Antibody mutants against CobU

The target is the cobalamin biosynthesis protein CobU from Anoxybacillus, whose residues carry no prefix: MHFVSGGAFQGKRKWVNAHYSFTHTPYSWYCAYENMFPLPHDETASVVVLEGIEHWIREYFFPYTDDEKEAIMSYIYAWERWEKEKKRTVIWIGCDISQGIVPIDSHERAWRDAVGWTYQQLARICSRVDYIWCGMNEQIK

The starting antibody Fv, with heavy (H:) and light (L:) chains each numbered sequentially: VH: QVQLVQSGAEVKKPGASVKVSCKASGYNFTSYMTSWVRQAPGQGLEWMGVISASGIKFYAQKLQGRVTMTTDTSTSTAYMELRSLRSDDTAVYYCARDSEEGLGVWGQGTTVTVSS VL: DIQMTQSPSSLSASVGDRVTITCRASEDIDSKLSWYQQKPGKAPKLLIYAASSLYTGVPSRFSGSGSGTDFTLTISSLQPEDFATYYCQQSYKGLTFGQGTKLEIK

Structure prediction before any mutation:
Amino acid sequence: MHFVSGGAFQGKRKWVNAHYSFTHTPYSWYCAYENMFPLPHDETASVVVLEGIEHWIREYFFPYTDDEKEAIMSYIYAWERWEKEKKRTVIWIGCDISQGIVPIDSHERAWRDAVGWTYQQLARICSRVDYIWCGMNEQIK
Amino acid sequence: QVQLVQSGAEVKKPGASVKVSCKASGYNFTSYMTSWVRQAPGQGLEWMGVISASGIKFYAQKLQGRVTMTTDTSTSTAYMELRSLRSDDTAVYYCARDSEEGLGVWGQGTTVTVSS
Amino acid sequence: DIQMTQSPSSLSASVGDRVTITCRASEDIDSKLSWYQQKPGKAPKLLIYAASSLYTGVPSRFSGSGSGTDFTLTISSLQPEDFATYYCQQSYKGLTFGQGTKLEIK
Repeated sequence: MHFVSGGAFQGKRKWVNAHYSFTHTPYSWYCAYENMFPLPHDETASVVVLEGIEHWIREYFFPYTDDEKEAIMSYIYAWERWEKEKKRTVIWIGCDISQGIVPIDSHERAWRDAVGWTYQQLARICSRVDYIWCGMNEQIK
Repeated sequence: QVQLVQSGAEVKKPGASVKVSCKASGYNFTSYMTSWVRQAPGQGLEWMGVISASGIKFYAQKLQGRVTMTTDTSTSTAYMELRSLRSDDTAVYYCARDSEEGLGVWGQGTTVTVSS
Repeated sequence: DIQMTQSPSSLSASVGDRVTITCRASEDIDSKLSWYQQKPGKAPKLLIYAASSLYTGVPSRFSGSGSGTDFTLTISSLQPEDFATYYCQQSYKGLTFGQGTKLEIK
């Protein structure tokens, strides 16, 4: 799997589109502001983009205890298994929400911690990791 | 109270290296990237590169191979090293806090003079 | 590699005048454009970001407009302290500054 991170408004979506050039390949693009998190067994495309995992964590994995973290990991591993079963590609896009002022609200802090922990797991599991800044990439892994 | 304080002026010979420091205060250093911008005498602004506290970095293509940017999180300090100096590297070197609002906080500048 | 071209290169204006400076990008940069003011011997100061957003502490006589490739900085009523060089800067693909516009006040 490929994990693409970077701050808000850094051009992550545009970079992924340019890098993969989705011409003639069936693909599905799930944006967390438009879609509930999709499940792999329902997917018929060969390439899947999962954009906004930080938002899905916020909306569906509250209150971010060990049980919710286990559920997040199970979800990530389910997409890894889906990718490995056939010639398929999973691309995660996650906003680096650690940039800027630290929130005072305890729920916002717990969410930032859960996202940070999840991103560490994605970086470990994914075979490629890129960080996007002002439309440019640095391949970290 | 948010400020960036840079190291003092430097005079170098061609072929030498220079390392400029930029100490941040009044904000969480790990939550922002630091850009470096230079300005030759009578010339415009030239972006050199950017670095995060975690070591994520991007260099201007023109300077690739000659520039190294580093950070020391324990002192909230960013560094820029320019190697193989030439006379056209004579400039004022600025650090700036980089955010989605742009370059909002700047250091005072460090004059680097390269002459034989 | 995105080139930023400013117009004019220099101008003179009187206190109270309305001044307009333009910036053109070599390709579409959406609204990823900032404006800076620099006085001699001083670091630049951010005025405008995201094409039209006023940076904190910047006087309301400064305004920015445009999207795509053509952008404008306007000073609605020129003050003596506005003598400076003005730079545009794109952040769509790396960072690139314009060549600058020198504003002289009579």

All structures and binding outcomes here are predictions from modeled complexes, and none is measured.

1. Q: Do H:I56A and L:K32R together help or hurt?

A: They hurt predicted binding badly. Originally, H:I56 in CDR-H2 rests against target strand residues Y131 and I140, while L:K32 in CDR-L1 hydrogen-bonds to the F9 backbone. The mutant cannot be placed reliably on the target. Alanine may leave a hydrophobic gap, but the two mutations' effects cannot be separated. The starting design remains the running best.

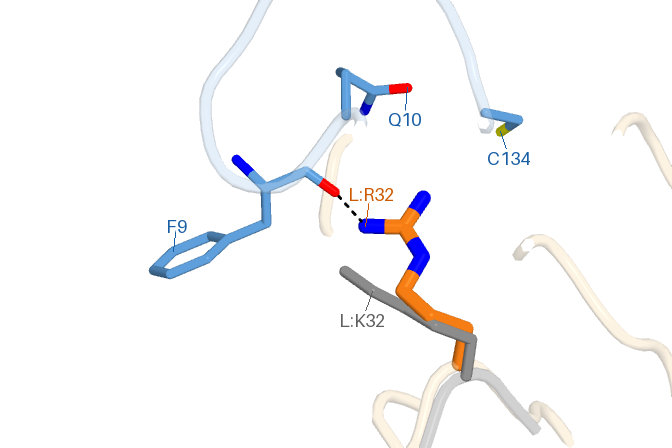
L:K32R near target F9, Q10 and C134, with the old side chain gray, the new one orange and target residues blue. Dashes in these pictures mark polar contacts in a single prediction; the text follows the consensus of the predictions, so the two can differ.

2. Q: Relative to the running best, is the H:I56W mutant a tighter or a looser binder?

A: Much looser, by prediction. Again no dependable binding arrangement emerges. Tryptophan is hydrophobic but far bulkier than isoleucine, so the site beside Y131 and I140 probably demands a particular size and shape. The mutation is dropped.

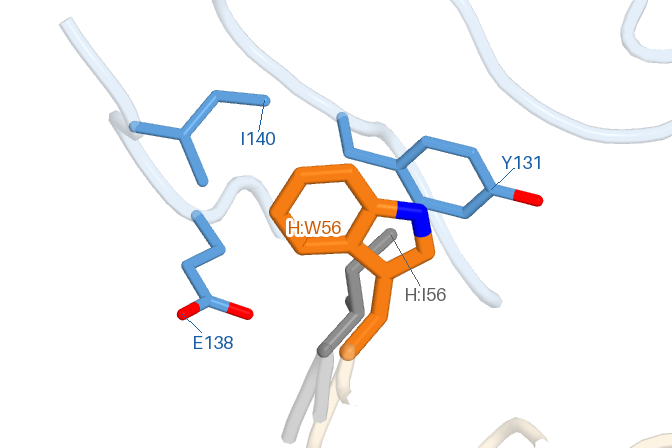
H:I56W with target Y131, E138 and I140.

3. Q: True or false: L:S91P would cost the binder some of its binding.

A: True, predicted binding is lost. Serine and proline at this CDR-L3 position both merely graze C134, so the contacts do not explain it. Proline may constrain the loop unfavorably. Serine stays.

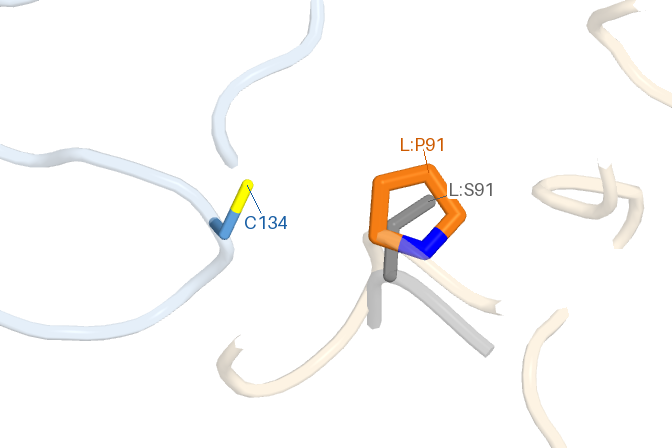
L:S91P beside target C134.

4. Q: How is binding affected by H:Y32F?

A: Positively, in the model. Both rings lie against the target's loop residue G100, and the mutation removes only a hydroxyl from this CDR-H1 side chain. The unchanged contact offers no explanation, though a less polar ring may be easier to bury. This mutant becomes the running best.

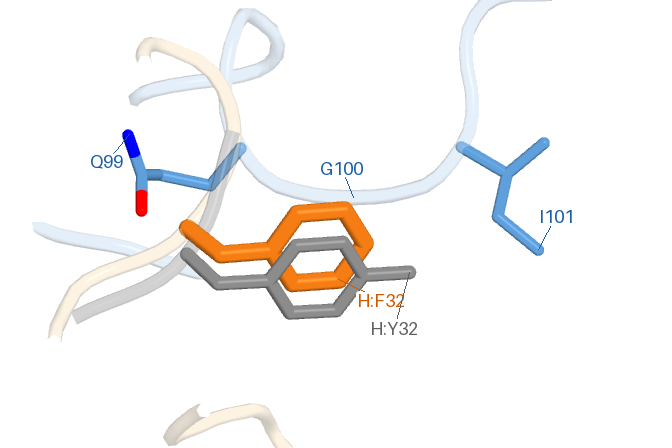
H:Y32F with target Q99, G100 and I101.

5. Q: Is the mutant with L:Y92D and L:G94N worse at binding than the running best?

A: No, they are predicted to be comparable. In CDR-L3, L:Y92 leans on and hydrogen-bonds to the target's helical K14, whereas aspartate forms a salt bridge with it. L:N94 keeps glycine's backbone hydrogen bond to C134. Elsewhere, L:K32 loses its bond to F9. Gains and losses may cancel, and neither mutation is kept.

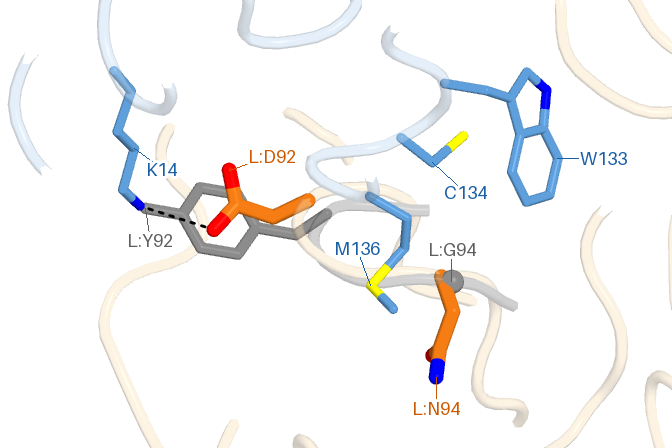
L:Y92D and L:G94N with target K14, W133, C134 and M136.

6. Q: What effect does L:G94R have on affinity for the target?

A: Predicted affinity decreases. The backbone hydrogen bond to C134 survives and arginine adds contact with M136, so no lost contact accounts for the decline. A long, charged side chain may suit this spot poorly, since the smaller, neutral asparagine was tolerated in the previous pair. Glycine stays.

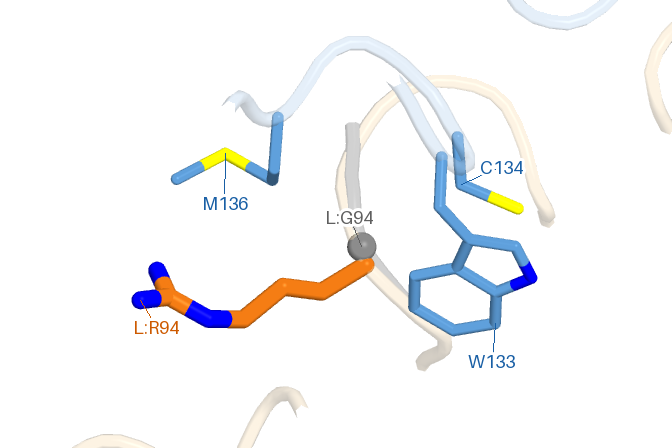
L:G94R with target W133, C134 and M136.

7. Q: Does H:S31T help or hurt?

A: Neither, according to the prediction. In CDR-H1, serine hydrogen-bonds to the S98 backbone and pairs backbone to backbone with G100. Threonine keeps that pairing, exchanges the S98 bond for another to G100, and touches Q99. Either small hydroxyl side chain seems to suit this loop's exposed backbone. The running best is unchanged.

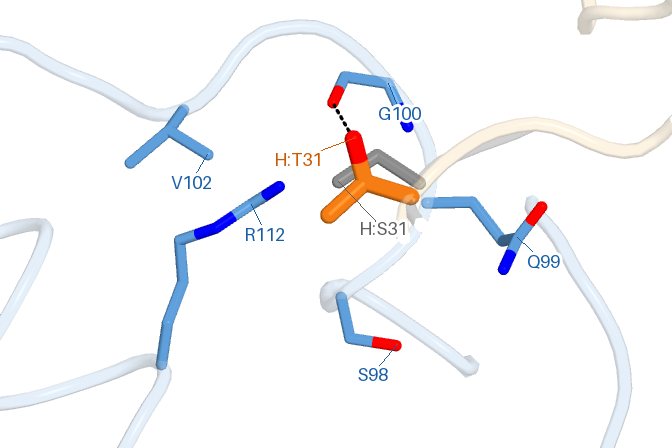
H:S31T with target S98, Q99, G100, V102 and R112.

8. Q: Does L:K93Y make a tighter or a looser binder than the running best?

A: Tighter, as modeled. The CDR-L3 lysine only brushes C134, whereas tyrosine settles against G135 and M136. A flat ring plausibly covers glycine and methionine better than a flexible, charged chain does. The mutation joins H:Y32F in the running best.

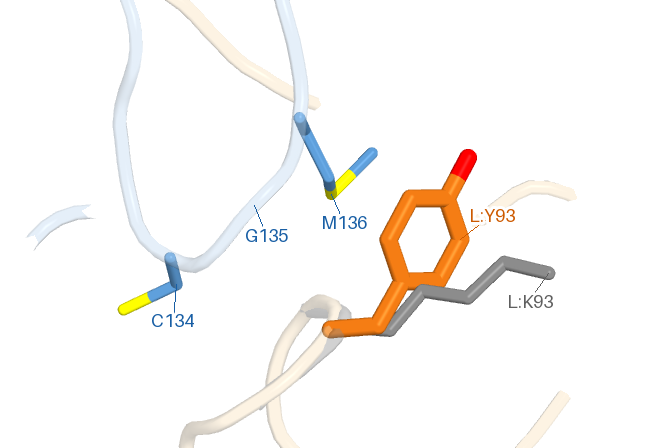
L:K93Y with target C134, G135 and M136.

9. Q: True or false: H:F32Q would weaken binding.

A: True, the model expects a loss. Phenylalanine sits against G100, while glutamine makes only glancing contact with Q99 and G100. Glycine leaves the backbone exposed, and either aromatic ring appears to cover it better than this polar side chain. Phenylalanine is retained.

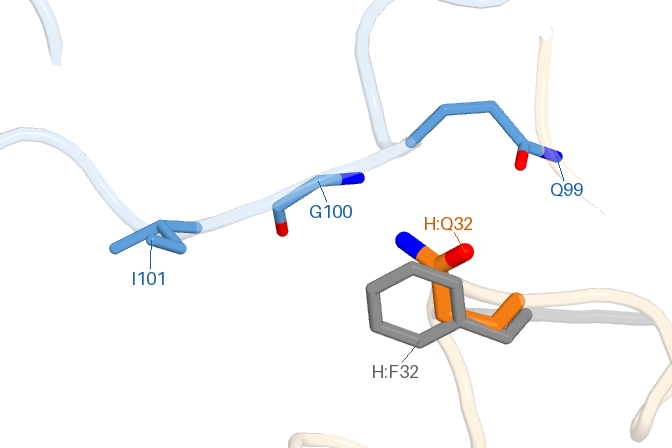
H:F32Q with target Q99, G100 and I101.

10. Q: How does L:K32Y affect binding?

A: It doesn't, really, in the prediction. Lysine's hydrogen bond to the F9 backbone gives way to faint contacts with F9, G11 and K14. That bond therefore looks dispensable, which fits its disappearance in mutant 5. The mutation is not carried forward.

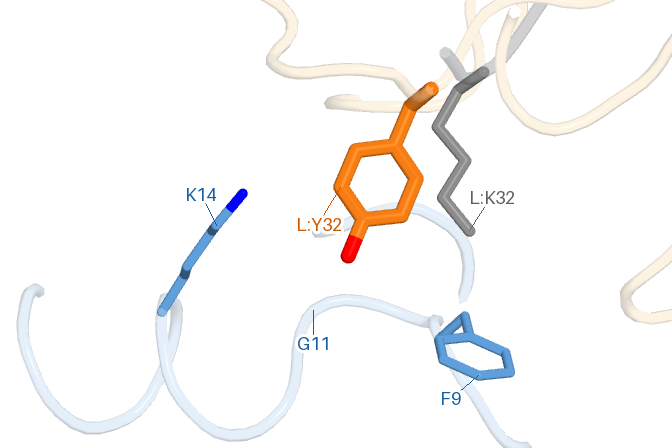
L:K32Y with target F9, G11 and K14.

11. Q: Is the mutant with H:V50T and L:Y92E worse at binding than the running best?

A: No, it is predicted to be better. Threonine in CDR-H2 is close to valine in shape and keeps its contact with W133. Glutamate replaces tyrosine's hydrogen bond and packing at K14 with a salt bridge, and framework residue H:W47 gains contact with M136. Charge pairing may help, but aspartate also bridged to K14 in mutant 5 without a net gain, and neither mutation is tested alone. Both enter the running best.

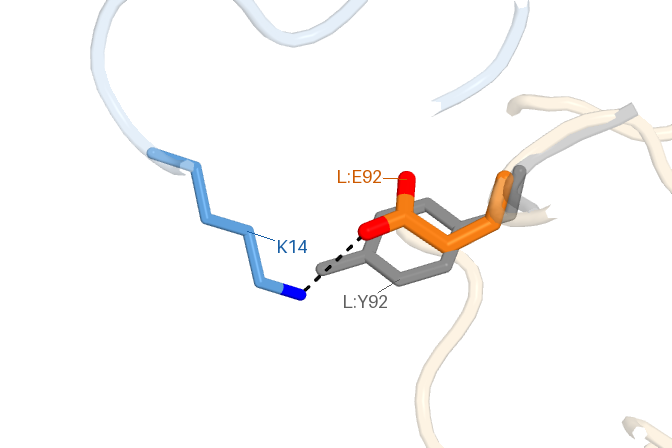
L:Y92E beside target K14.

12. Q: What does H:F58K do to affinity for the target?

A: Computed affinity falls sharply. In CDR-H2, phenylalanine spans W133, M136, N137 and E138, and with lysine the model finds no convincing placement. The ring's broad nonpolar face is probably what matters, since a positive charge near E138 brings no apparent rescue. The mutation is discarded.

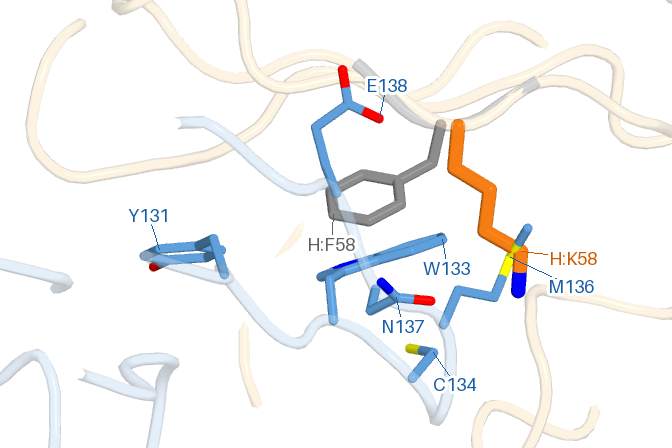
H:F58K laid onto the earlier design's pose, with target Y131, W133, C134, M136, N137 and E138.

13. Q: Do L:Y93D and L:L95G together help or hurt?

A: They hurt predicted binding. Aspartate gives up tyrosine's packing on G135 and M136, only skimming C134 and M136. Glycine loses leucine's contact with W133 and makes no lasting replacement. Both strip nonpolar surface from CDR-L3, a likely cause, though their shares are unknown. Neither is kept.

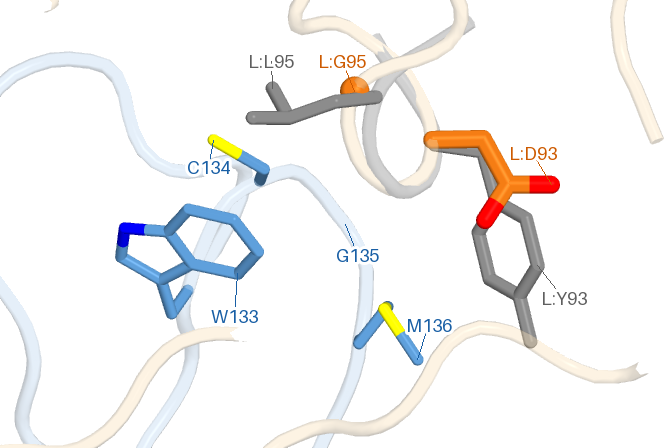
L:Y93D and L:L95G with target W133, C134, G135 and M136.

14. Q: Relative to the running best, is the mutant with H:I56F and H:F58N tighter or looser?

A: Far looser, by prediction. H:I56 contacts Y131, E138 and I140, next to the patch H:F58 covers, and the mutant has no trustworthy bound structure. Extra bulk at H:56 and a lost ring at H:58 echo mutants 2 and 12, so either could be responsible. Both are dropped.

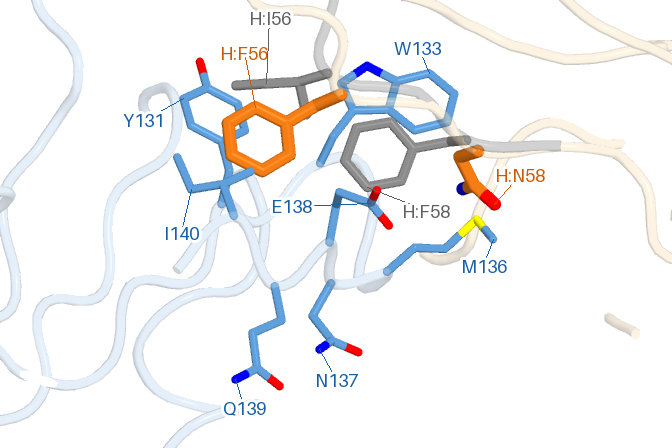
H:I56F and H:F58N laid onto the earlier design's pose, with target Y131, W133, M136, N137, E138, Q139 and I140.

The overall best is mutant 11, carrying H:Y32F, H:V50T, L:Y92E and L:K93Y. It is predicted to bind far better than the starting design, with a confidently modeled interface.

Its sequence is: VH: QVQLVQSGAEVKKPGASVKVSCKASGYNFTSFMTSWVRQAPGQGLEWMGTISASGIKFYAQKLQGRVTMTTDTSTSTAYMELRSLRSDDTAVYYCARDSEEGLGVWGQGTTVTVSS VL: DIQMTQSPSSLSASVGDRVTITCRASEDIDSKLSWYQQKPGKAPKLLIYAASSLYTGVPSRFSGSGSGTDFTLTISSLQPEDFATYYCQQSEYGLTFGQGTKLEIK

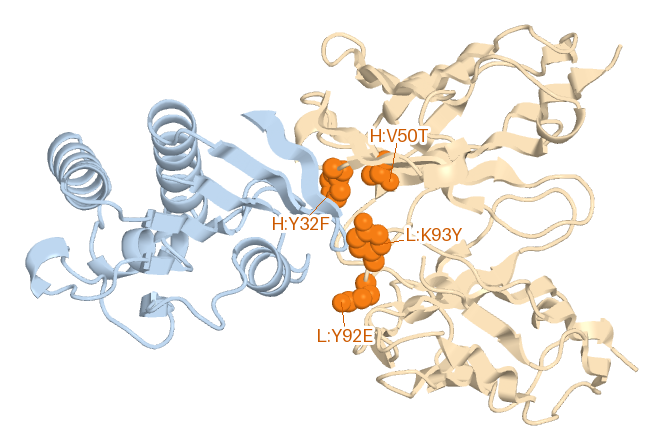
The whole final complex, with the target pale blue, the binder pale orange and side chains that differ from the start as orange spheres.

Q: What does this target want from a binder?

A: The predictions favor close, largely nonpolar packing along the target's stretch from Y131 to I140. W133 is the hub, contacted by H:M33, H:W47, H:T50, H:F58, H:D98 and L:L95. Isoleucine at H:56 and phenylalanine at H:58 look most important to keep, since every mutant altering either suffers a large predicted loss.

Around that core, the models favor phenylalanine at H:32 over G100, tyrosine at L:93 over G135 and M136, and serine or threonine at H:31. Glycine suffices at L:94 for the backbone bond to C134. Glutamate at L:92, facing K14, is favored together with threonine at H:50.

The predictions argue against bulky rings at H:56, polar replacements for the rings at H:32 and H:58, proline at L:91, arginine at L:94, and trimming L:93 and L:95 together.